# Substitutions in a minibinder against a transglycosylase SLT domain-containing protein

The target is a transglycosylase SLT domain-containing protein from Pseudomonadota.

Target sequence: MLSRRFFTLACVFSLSISSAANAIDLRGTEFEKAGYKYDIDPVLLYSVALAESARSSDEFVGKIAPWPWTLRTNTAFYENSKEDAQRKLMSIIKKRGDKTSVDVGLMQVNLKWHSHRVEDVSSLLNIETNLEVGAQILSETIRSAPDDYALGVGRYHHWKDQERARKYGSRVLSIYRKIMDFEERNEE

Starting binder sequence: MIYYEINAKPKSLEEAKEIIEETFDENLSLFFDKEDSDSTQTYKIEDDILYYTLKDDIGEVIIKIKL

Backbone model:
């Protein structure tokens, strides 16, 4: 006889597929690890990563996922591999310095504002490091606005402009709610 | 910022735009509101690729499909 807890786990396994609007299984991922380290719901962390770096995925046809090899200056670069992203980042740094405004990786960590959080800025292309730094930042921005969750989440992207921060945070929270509503519907 | 590559082979520019609209409605409308007064939408063709860009004050999406 299957327990209620066993059915819940089975539904979570079946949710491991597809795009931003579809079922997500973050168990055992670096999102789960970084999220719990900084007291951030892993699904919220994933929702921010989607808003920052989402790309269609060749691995899962018709799916959208955060893309770890994403760089942004005044334009965005979705590199095909870590090695290509490393070469692109080093080219940007060589031209502009290692404290230039460039967003790096899954969480789009900006070197100008956050390079002090790591010993080597190229490590922000490591998935584990990027997610840990991103979660650290997100936890700080959420705590900056304890009575306004959309503002706190949105300060991840727009610290100074409160109207833009709330708009961004509301967009992230809409992604979060869609993911959570899908998971709820698939439970028995 | 979102980057979406469509793996389909449209028979015409009109069909390509229809596929992009369906893709946006199914996958990306959660992220962006086309009717936001701060948003701009553009279509561009380069090297037989149709690019759709929607940009607002807090983000951008790019969808492409090979013609």

All structures and statements about binding come from prediction, not from measurement.

## F31->P, D57->K, I58->V and E60->L

This variant is disfavored by the calculation relative to the starting design, which remains the reference. Binder position 31 lies in the first helix, 57 and 58 in a loop, and 60 in the fourth strand. Neither design docks reliably, so contacts cannot explain the difference.

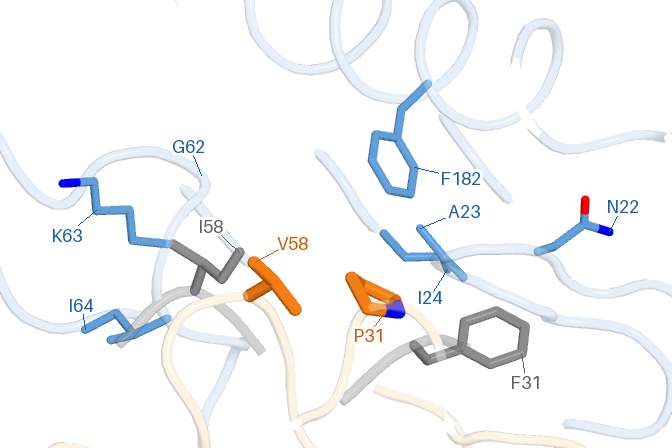
I58->V and F31->P near target I24, I64 and F182, with the old binder laid onto the new pose; old side chains are gray, new ones orange and target residues blue. These views use one predicted model apiece and draw its polar contacts as dashes; the text counts only contacts that most of the models share.

## F31->K and D57->E

The pair comes out behind in the prediction and is dropped. It replaces an aromatic helix residue with a charged one and lengthens an acidic loop residue, but the binder's placement stays too uncertain to interpret either change.

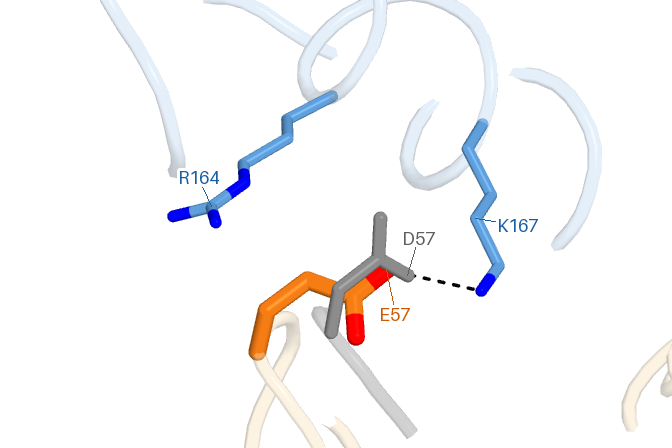
D57->E with target R164 and K167.

## M1->V, Y3->R, N27->L and I58->W

Together these substitutions are predicted to be damaging. They span the binder's N-terminus, first strand, first helix and the loop at 58, again without a dependable pose to suggest a cause. The starting design is retained.

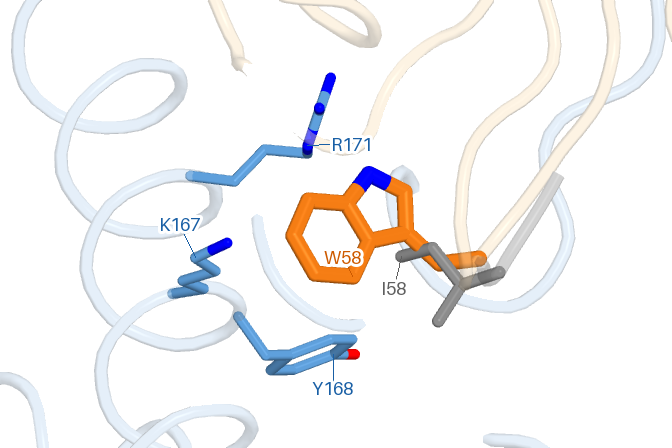
I58->W with target K167, Y168 and R171, the old binder laid onto the new pose.

## E26->K and N27->Y

The calculation strongly favors this variant, which becomes the reference. A credible pose now appears, with both helix residues against target C11 and the new Y27 also resting on target V61 and G62. An aromatic ring plausibly covers that nonpolar patch better than asparagine, although the charge reversal at 26 may contribute too.

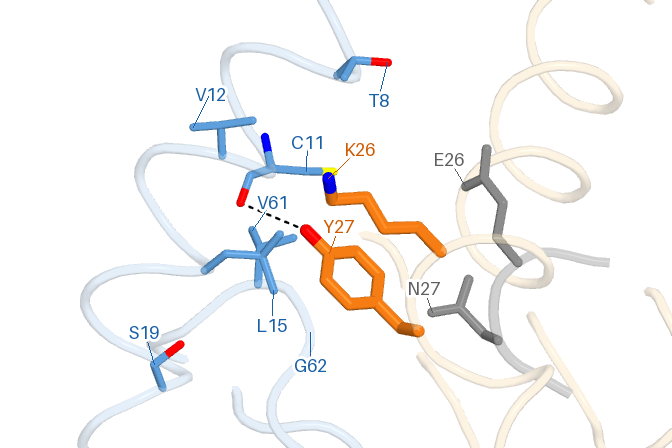
N27->Y and E26->K with target C11, V61 and G62.

## E15->D and E18->D

Shortening these acidic helix residues is predicted to be tolerated, with essentially no change in standing, and the reference is kept. The pose shifts, but neither position touches the target consistently before or after, which may explain the indifference.

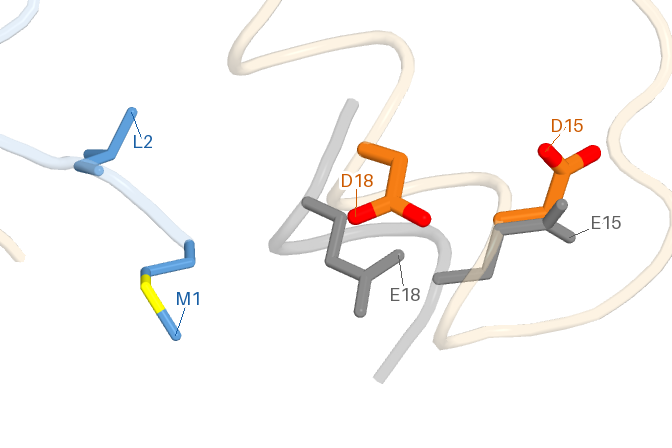
E15->D and E18->D with target M1 and L2.

## Y27->F and F31->Y

This exchange within the first helix is predicted to be advantageous and is carried forward. As the pose shifts, binder F27 keeps target V61 and G62 but leaves C11. Binder Y31 lies against target I64 and I175, as phenylalanine did. Both hydrophobic patches thus keep an aromatic partner, and the contacts do not reveal which substitution helps.

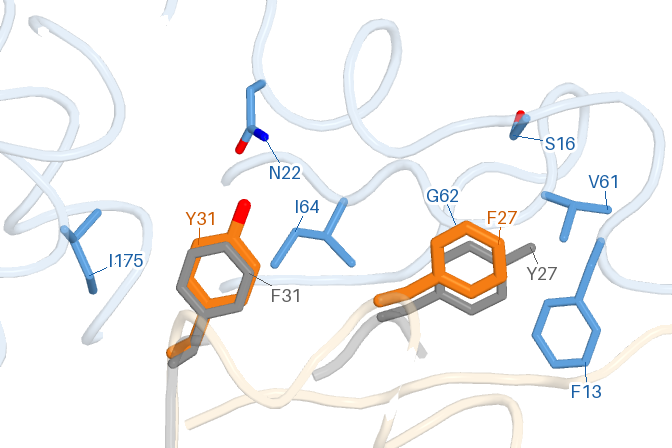
F31->Y and Y27->F with target V61, G62, I64 and I175.

## E5->R and F27->Y

The variant comes out far behind in the prediction, leaving the reference unchanged. Binder position 27 still covers target V61 and G62. In the first strand, R5 preserves the backbone hydrogen bond to target S56 and forms a salt bridge with target D58, whose charge opposed close approach by glutamate, but it now sits near the positive target R55. Binder M1 and I2 also lose their packing against target E52 and I64, respectively. Repulsion that unsettles the strand is a possible cause, though neither substitution is tested alone.

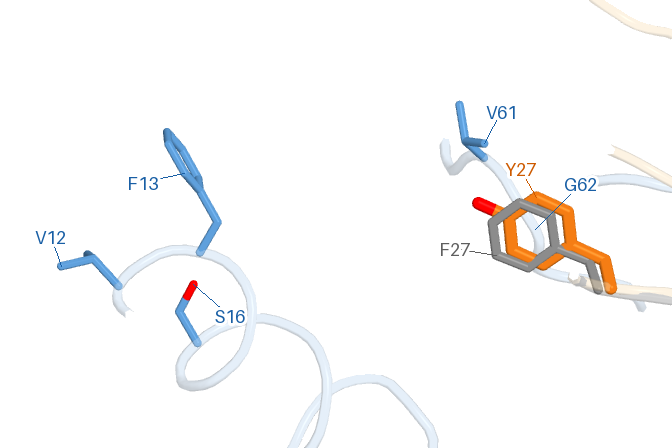
F27->Y with target V61 and G62.

## Y3->W, F27->Y, L30->P and I65->V

This combination is favored by the calculation and becomes the reference. Binder W3 retains the backbone pairing with target A54 and S56 and offers a larger ring to target Y78. Binder Y27 stays on target V61 and G62, P30 takes over leucine's contact with target K178, and position 65 in the fourth strand remains without a lasting partner.

Binder E5 gains a salt bridge with target R55. A better-seated first strand could account for the gain, but no single substitution can be credited. The success with Y27 does suggest that R5 was the main liability in the preceding variant.

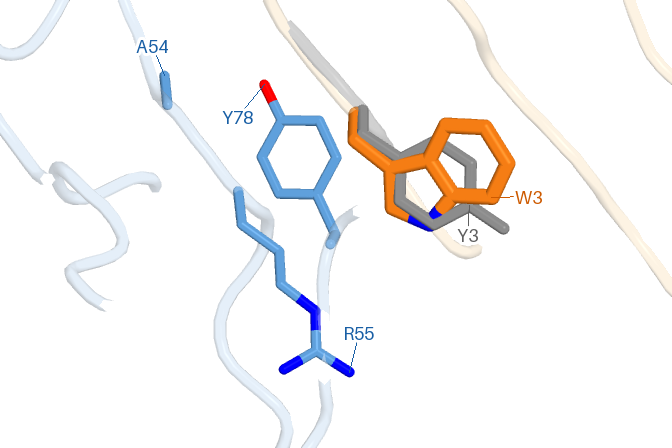
Y3->W with target A54, R55 and Y78.

## P30->N, F32->I, D33->F and D36->I

Predicted to be severely damaging, this set is discarded. Binder N30 still meets target K178, but the following loop changes its contacts. Position 32 loses its hold on target R171, while F33 settles against that arginine, which aspartate only grazed. Binder I36 gives up a salt bridge with target K167 and merely brushes K167 and R171. Removing acidic groups beside a basic helix may be costly, and moving the ring along the loop does not rescue the set.

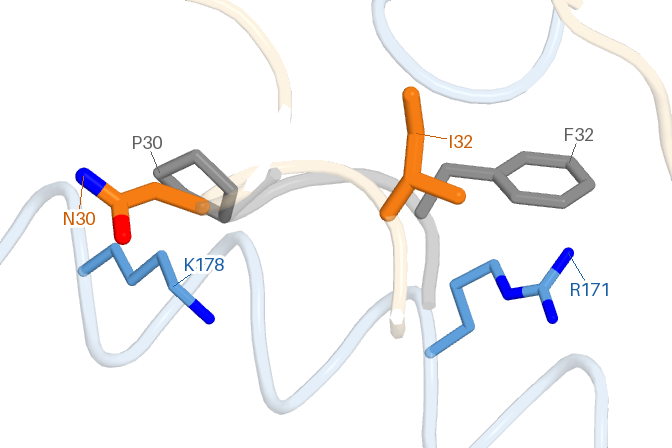
P30->N and F32->I with target R171 and K178.

## E5->K, P10->Y, D38->E and I58->K

The calculation strongly disfavors this variant, and it is not adopted. The model can no longer place the binder with assurance. In the reference, binder E5 pairs with target R55, and I58 nestles among target H158, R164, K167, Y168 and R171, so both lysines introduce positive charge where the target is already basic. Repulsion is a reasonable inference. The loop residues P10 and D38 had little or no target contact, but their substitutions cannot be excluded.

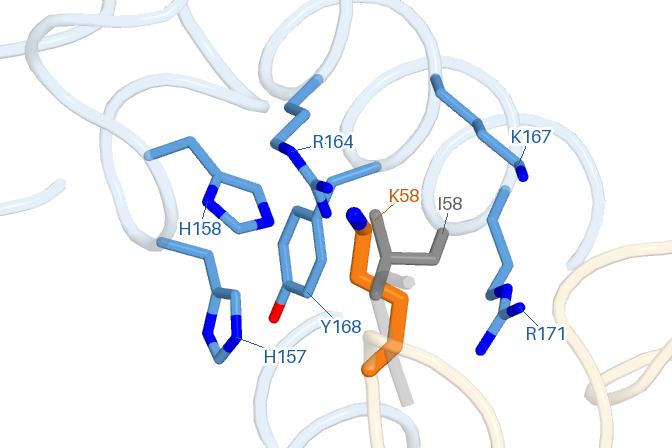
I58->K with target H158, R164, K167, Y168 and R171.

## F32->W and I58->Y

These larger loop residues come out well behind in the prediction, so the reference stands. Binder W32 still leans on target R171. Binder Y58 keeps target R164, K167 and R171 but loses H158 and Y168, and the salt bridges from binder D36, D56 and D57 to target K167 disappear. The extra bulk at one or both positions may keep the loops from settling against the target helix.

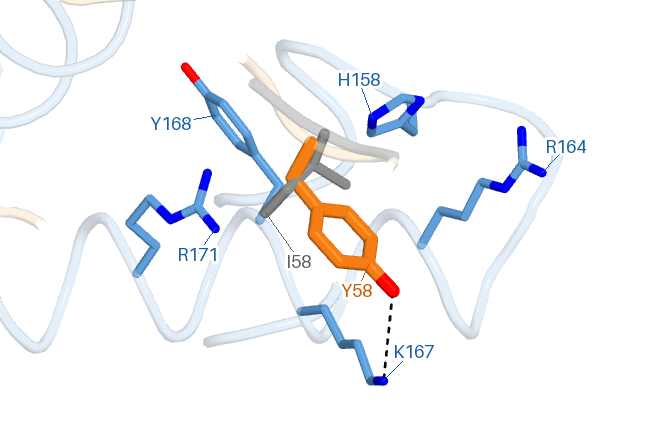
I58->Y with target H158, R164, K167, Y168 and R171.

## W3->Y, Y4->F, Y27->N and D38->T

A large predicted loss follows, and the set is rejected. No reliable pose remains. The substitutions shrink the binder ring beside target Y78, remove the Y4 hydroxyl that can hydrogen-bond to the backbone of target G62, and take away the ring covering target V61 and G62. Binder D38 had only skimmed target K167. Weaker anchoring around G62 seems likely, and the starting design, also with N27, was similarly hard to place.

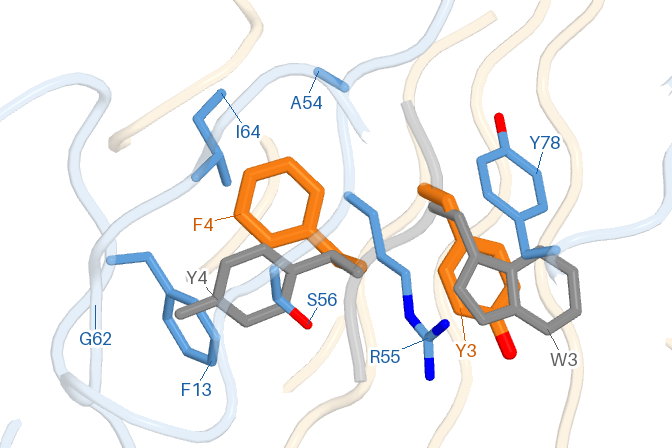
W3->Y and Y4->F with target A54, S56, G62, I64 and Y78.

## Y4->Q and E15->W

This pair is strongly disfavored by the calculation and is set aside. Docking again becomes uncertain. Binder Y4 had fitted against target S56, G62 and I64 while hydrogen-bonding to the G62 backbone, and glutamine cannot supply the same flat surface. Since binder E15 had no persistent contact, position 4 is the likelier cause, though this is an inference.

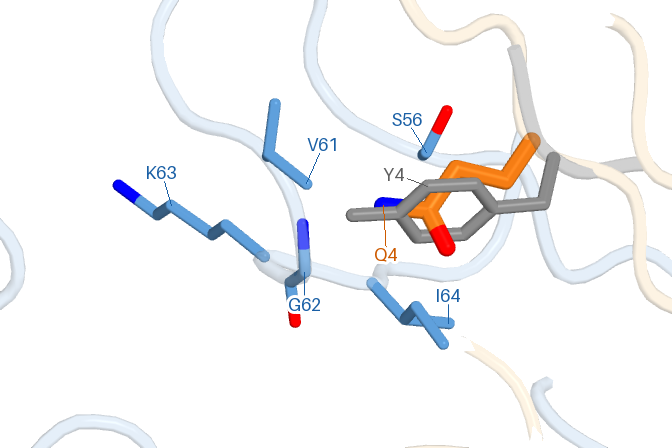
Y4->Q with target S56, G62 and I64.

## Y31->W

On its own, this substitution is predicted to be highly damaging, and tyrosine is kept. Binder Y31 sits against target I64 and I175, whereas tryptophan leaves the complex without a trustworthy pose. The site accepts phenylalanine and tyrosine, so the larger indole may simply not fit.

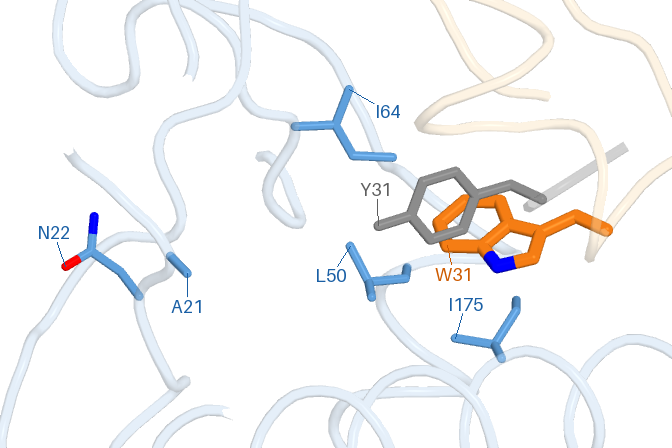
Y31->W with target L50, I64 and I175.

## I58->T

Threonine comes out ahead in the prediction and enters the reference. It retains contact with target K167, Y168 and R171, relinquishes H158 and R164, and adds a backbone hydrogen bond with R171. A compact, polar side chain may suit this charged surface better than isoleucine.

The effects extend beyond the loop. Binder Y31 gains a backbone hydrogen bond with target R171, and binder M1 leaves target R72 while pairing with the backbone of target E52. The gain comes even though binder K55 approaches the like-charged target R72 and binder D36 and D56 lose salt bridges with target K167. Those bridges therefore appear dispensable, which cautions against blaming earlier losses on them alone.

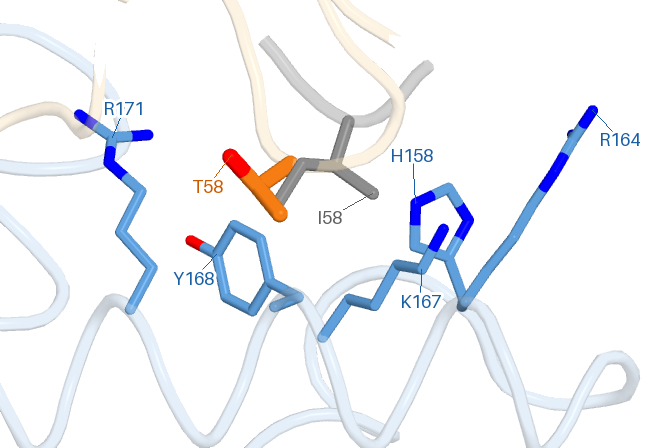
I58->T with target H158, R164, K167, Y168 and R171.

## Y27->F, P30->F, F32->Y and E60->D

The calculation disfavors this group, and none of it is retained. Binder F27 still covers target V61 and G62, Y32 stays on target R171, and D60 maintains the salt bridge with target R72. Binder F30 preserves the packing and backbone hydrogen bond with target K178 and also reaches I179. With so much conserved, the contacts do not explain the decline.

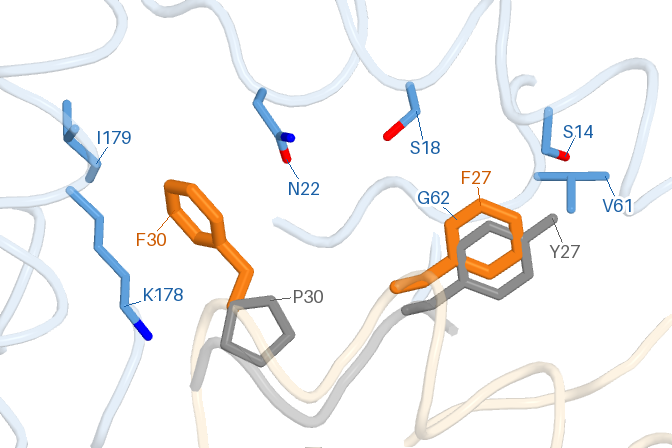
Y27->F and P30->F with target V61, G62, K178 and I179.

## Y31->W

In the T58 background, tryptophan comes out far behind in the prediction and is again rejected. Binder Y31 here contacts target L50, I64 and I175 and makes a backbone hydrogen bond with R171, but with W31 the binder has no convincing placement. The repeated result supports a size limit at this site.

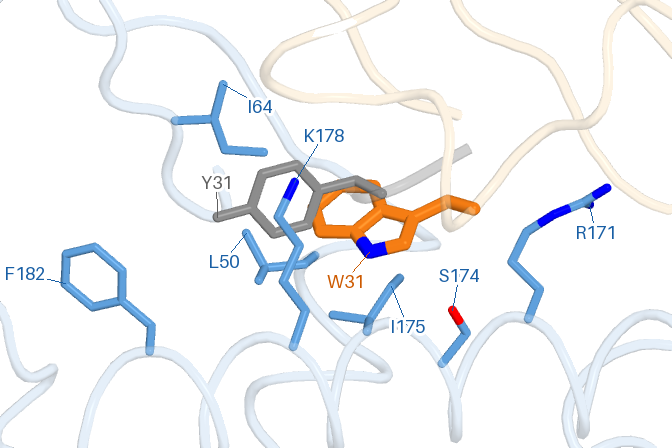
Y31->W with target L50, I64, R171 and I175.

## N7->D

This loop substitution is predicted to be damaging, so the reference keeps asparagine. Neither residue engages the target consistently, and the effect appears indirect. Binder D56 gains salt bridges with target K167 and R171, and binder M1 returns to target R72. However, the backbone hydrogen bonds from binder M1 to target E52 and binder Y31 to target R171 vanish, as does the packing of binder T58 against R171. The added salt bridges apparently do not compensate.

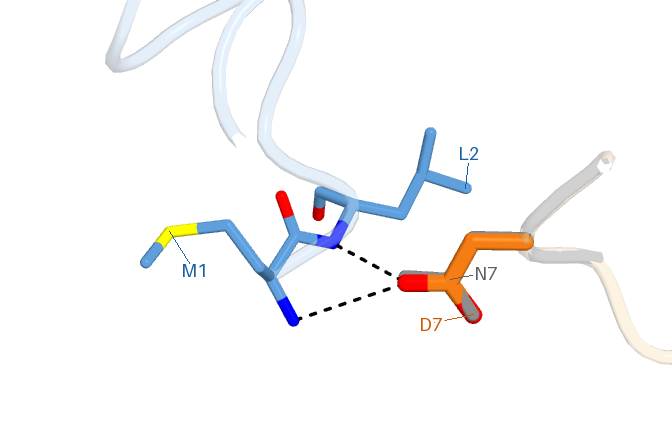
N7->D with target M1 and L2.

## The resulting design and the target's preferences

The best design is the I58->T variant, which also carries Y3->W, E26->K, N27->Y, L30->P, F31->Y and I65->V. It comes out far ahead of the starting design in the prediction, with a confidently modelled interface.

Final binder sequence: MIWYEINAKPKSLEEAKEIIEETFDKYLSPYFDKEDSDSTQTYKIEDDILYYTLKDDTGEVIIKVKL

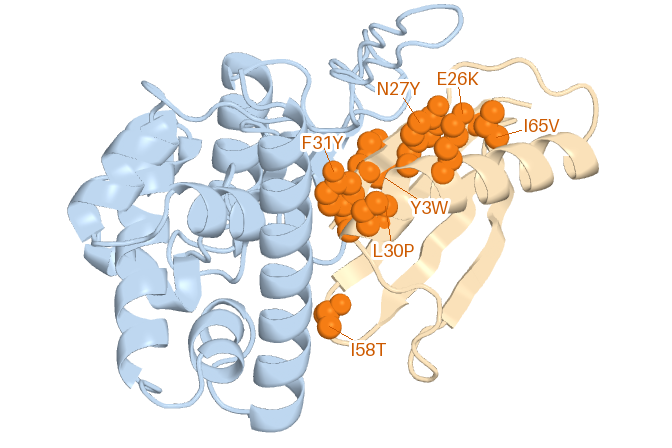
The whole final complex, with the target pale blue, the binder pale orange and side chains that differ from the start as orange spheres.

The predictions favor a binder whose N-terminal segment pairs with the target backbone at A51, E52, A54 and S56. Its side chains should provide an aromatic ring at 3 against target Y78, tyrosine at 4 beside target G62 and I64, and an acidic group at 5 facing target R55. In the binder's first helix, the calculation favors an aromatic residue at 27 over target V61 and G62, and a single ring at 31 against target L50, I64 and I175.

Along the target's basic helix, the favored arrangement places binder F32 and a small polar residue at 58 against R171, with binder D38 and D57 pairing with K167 and D57 also with R164. Binder P30 meets target K178, and binder E60 pairs with target R72.

The clearest substitution to avoid is tryptophan at 31, and aspartate at 7 is also disfavored. Variants with several substitutions argue, less directly, against positive charge at 5 or 58, greater bulk at 32 and 58, and loss of Y4 or the ring at 27. Extra salt bridges are not predicted to help when they come at the expense of backbone hydrogen bonds and close packing.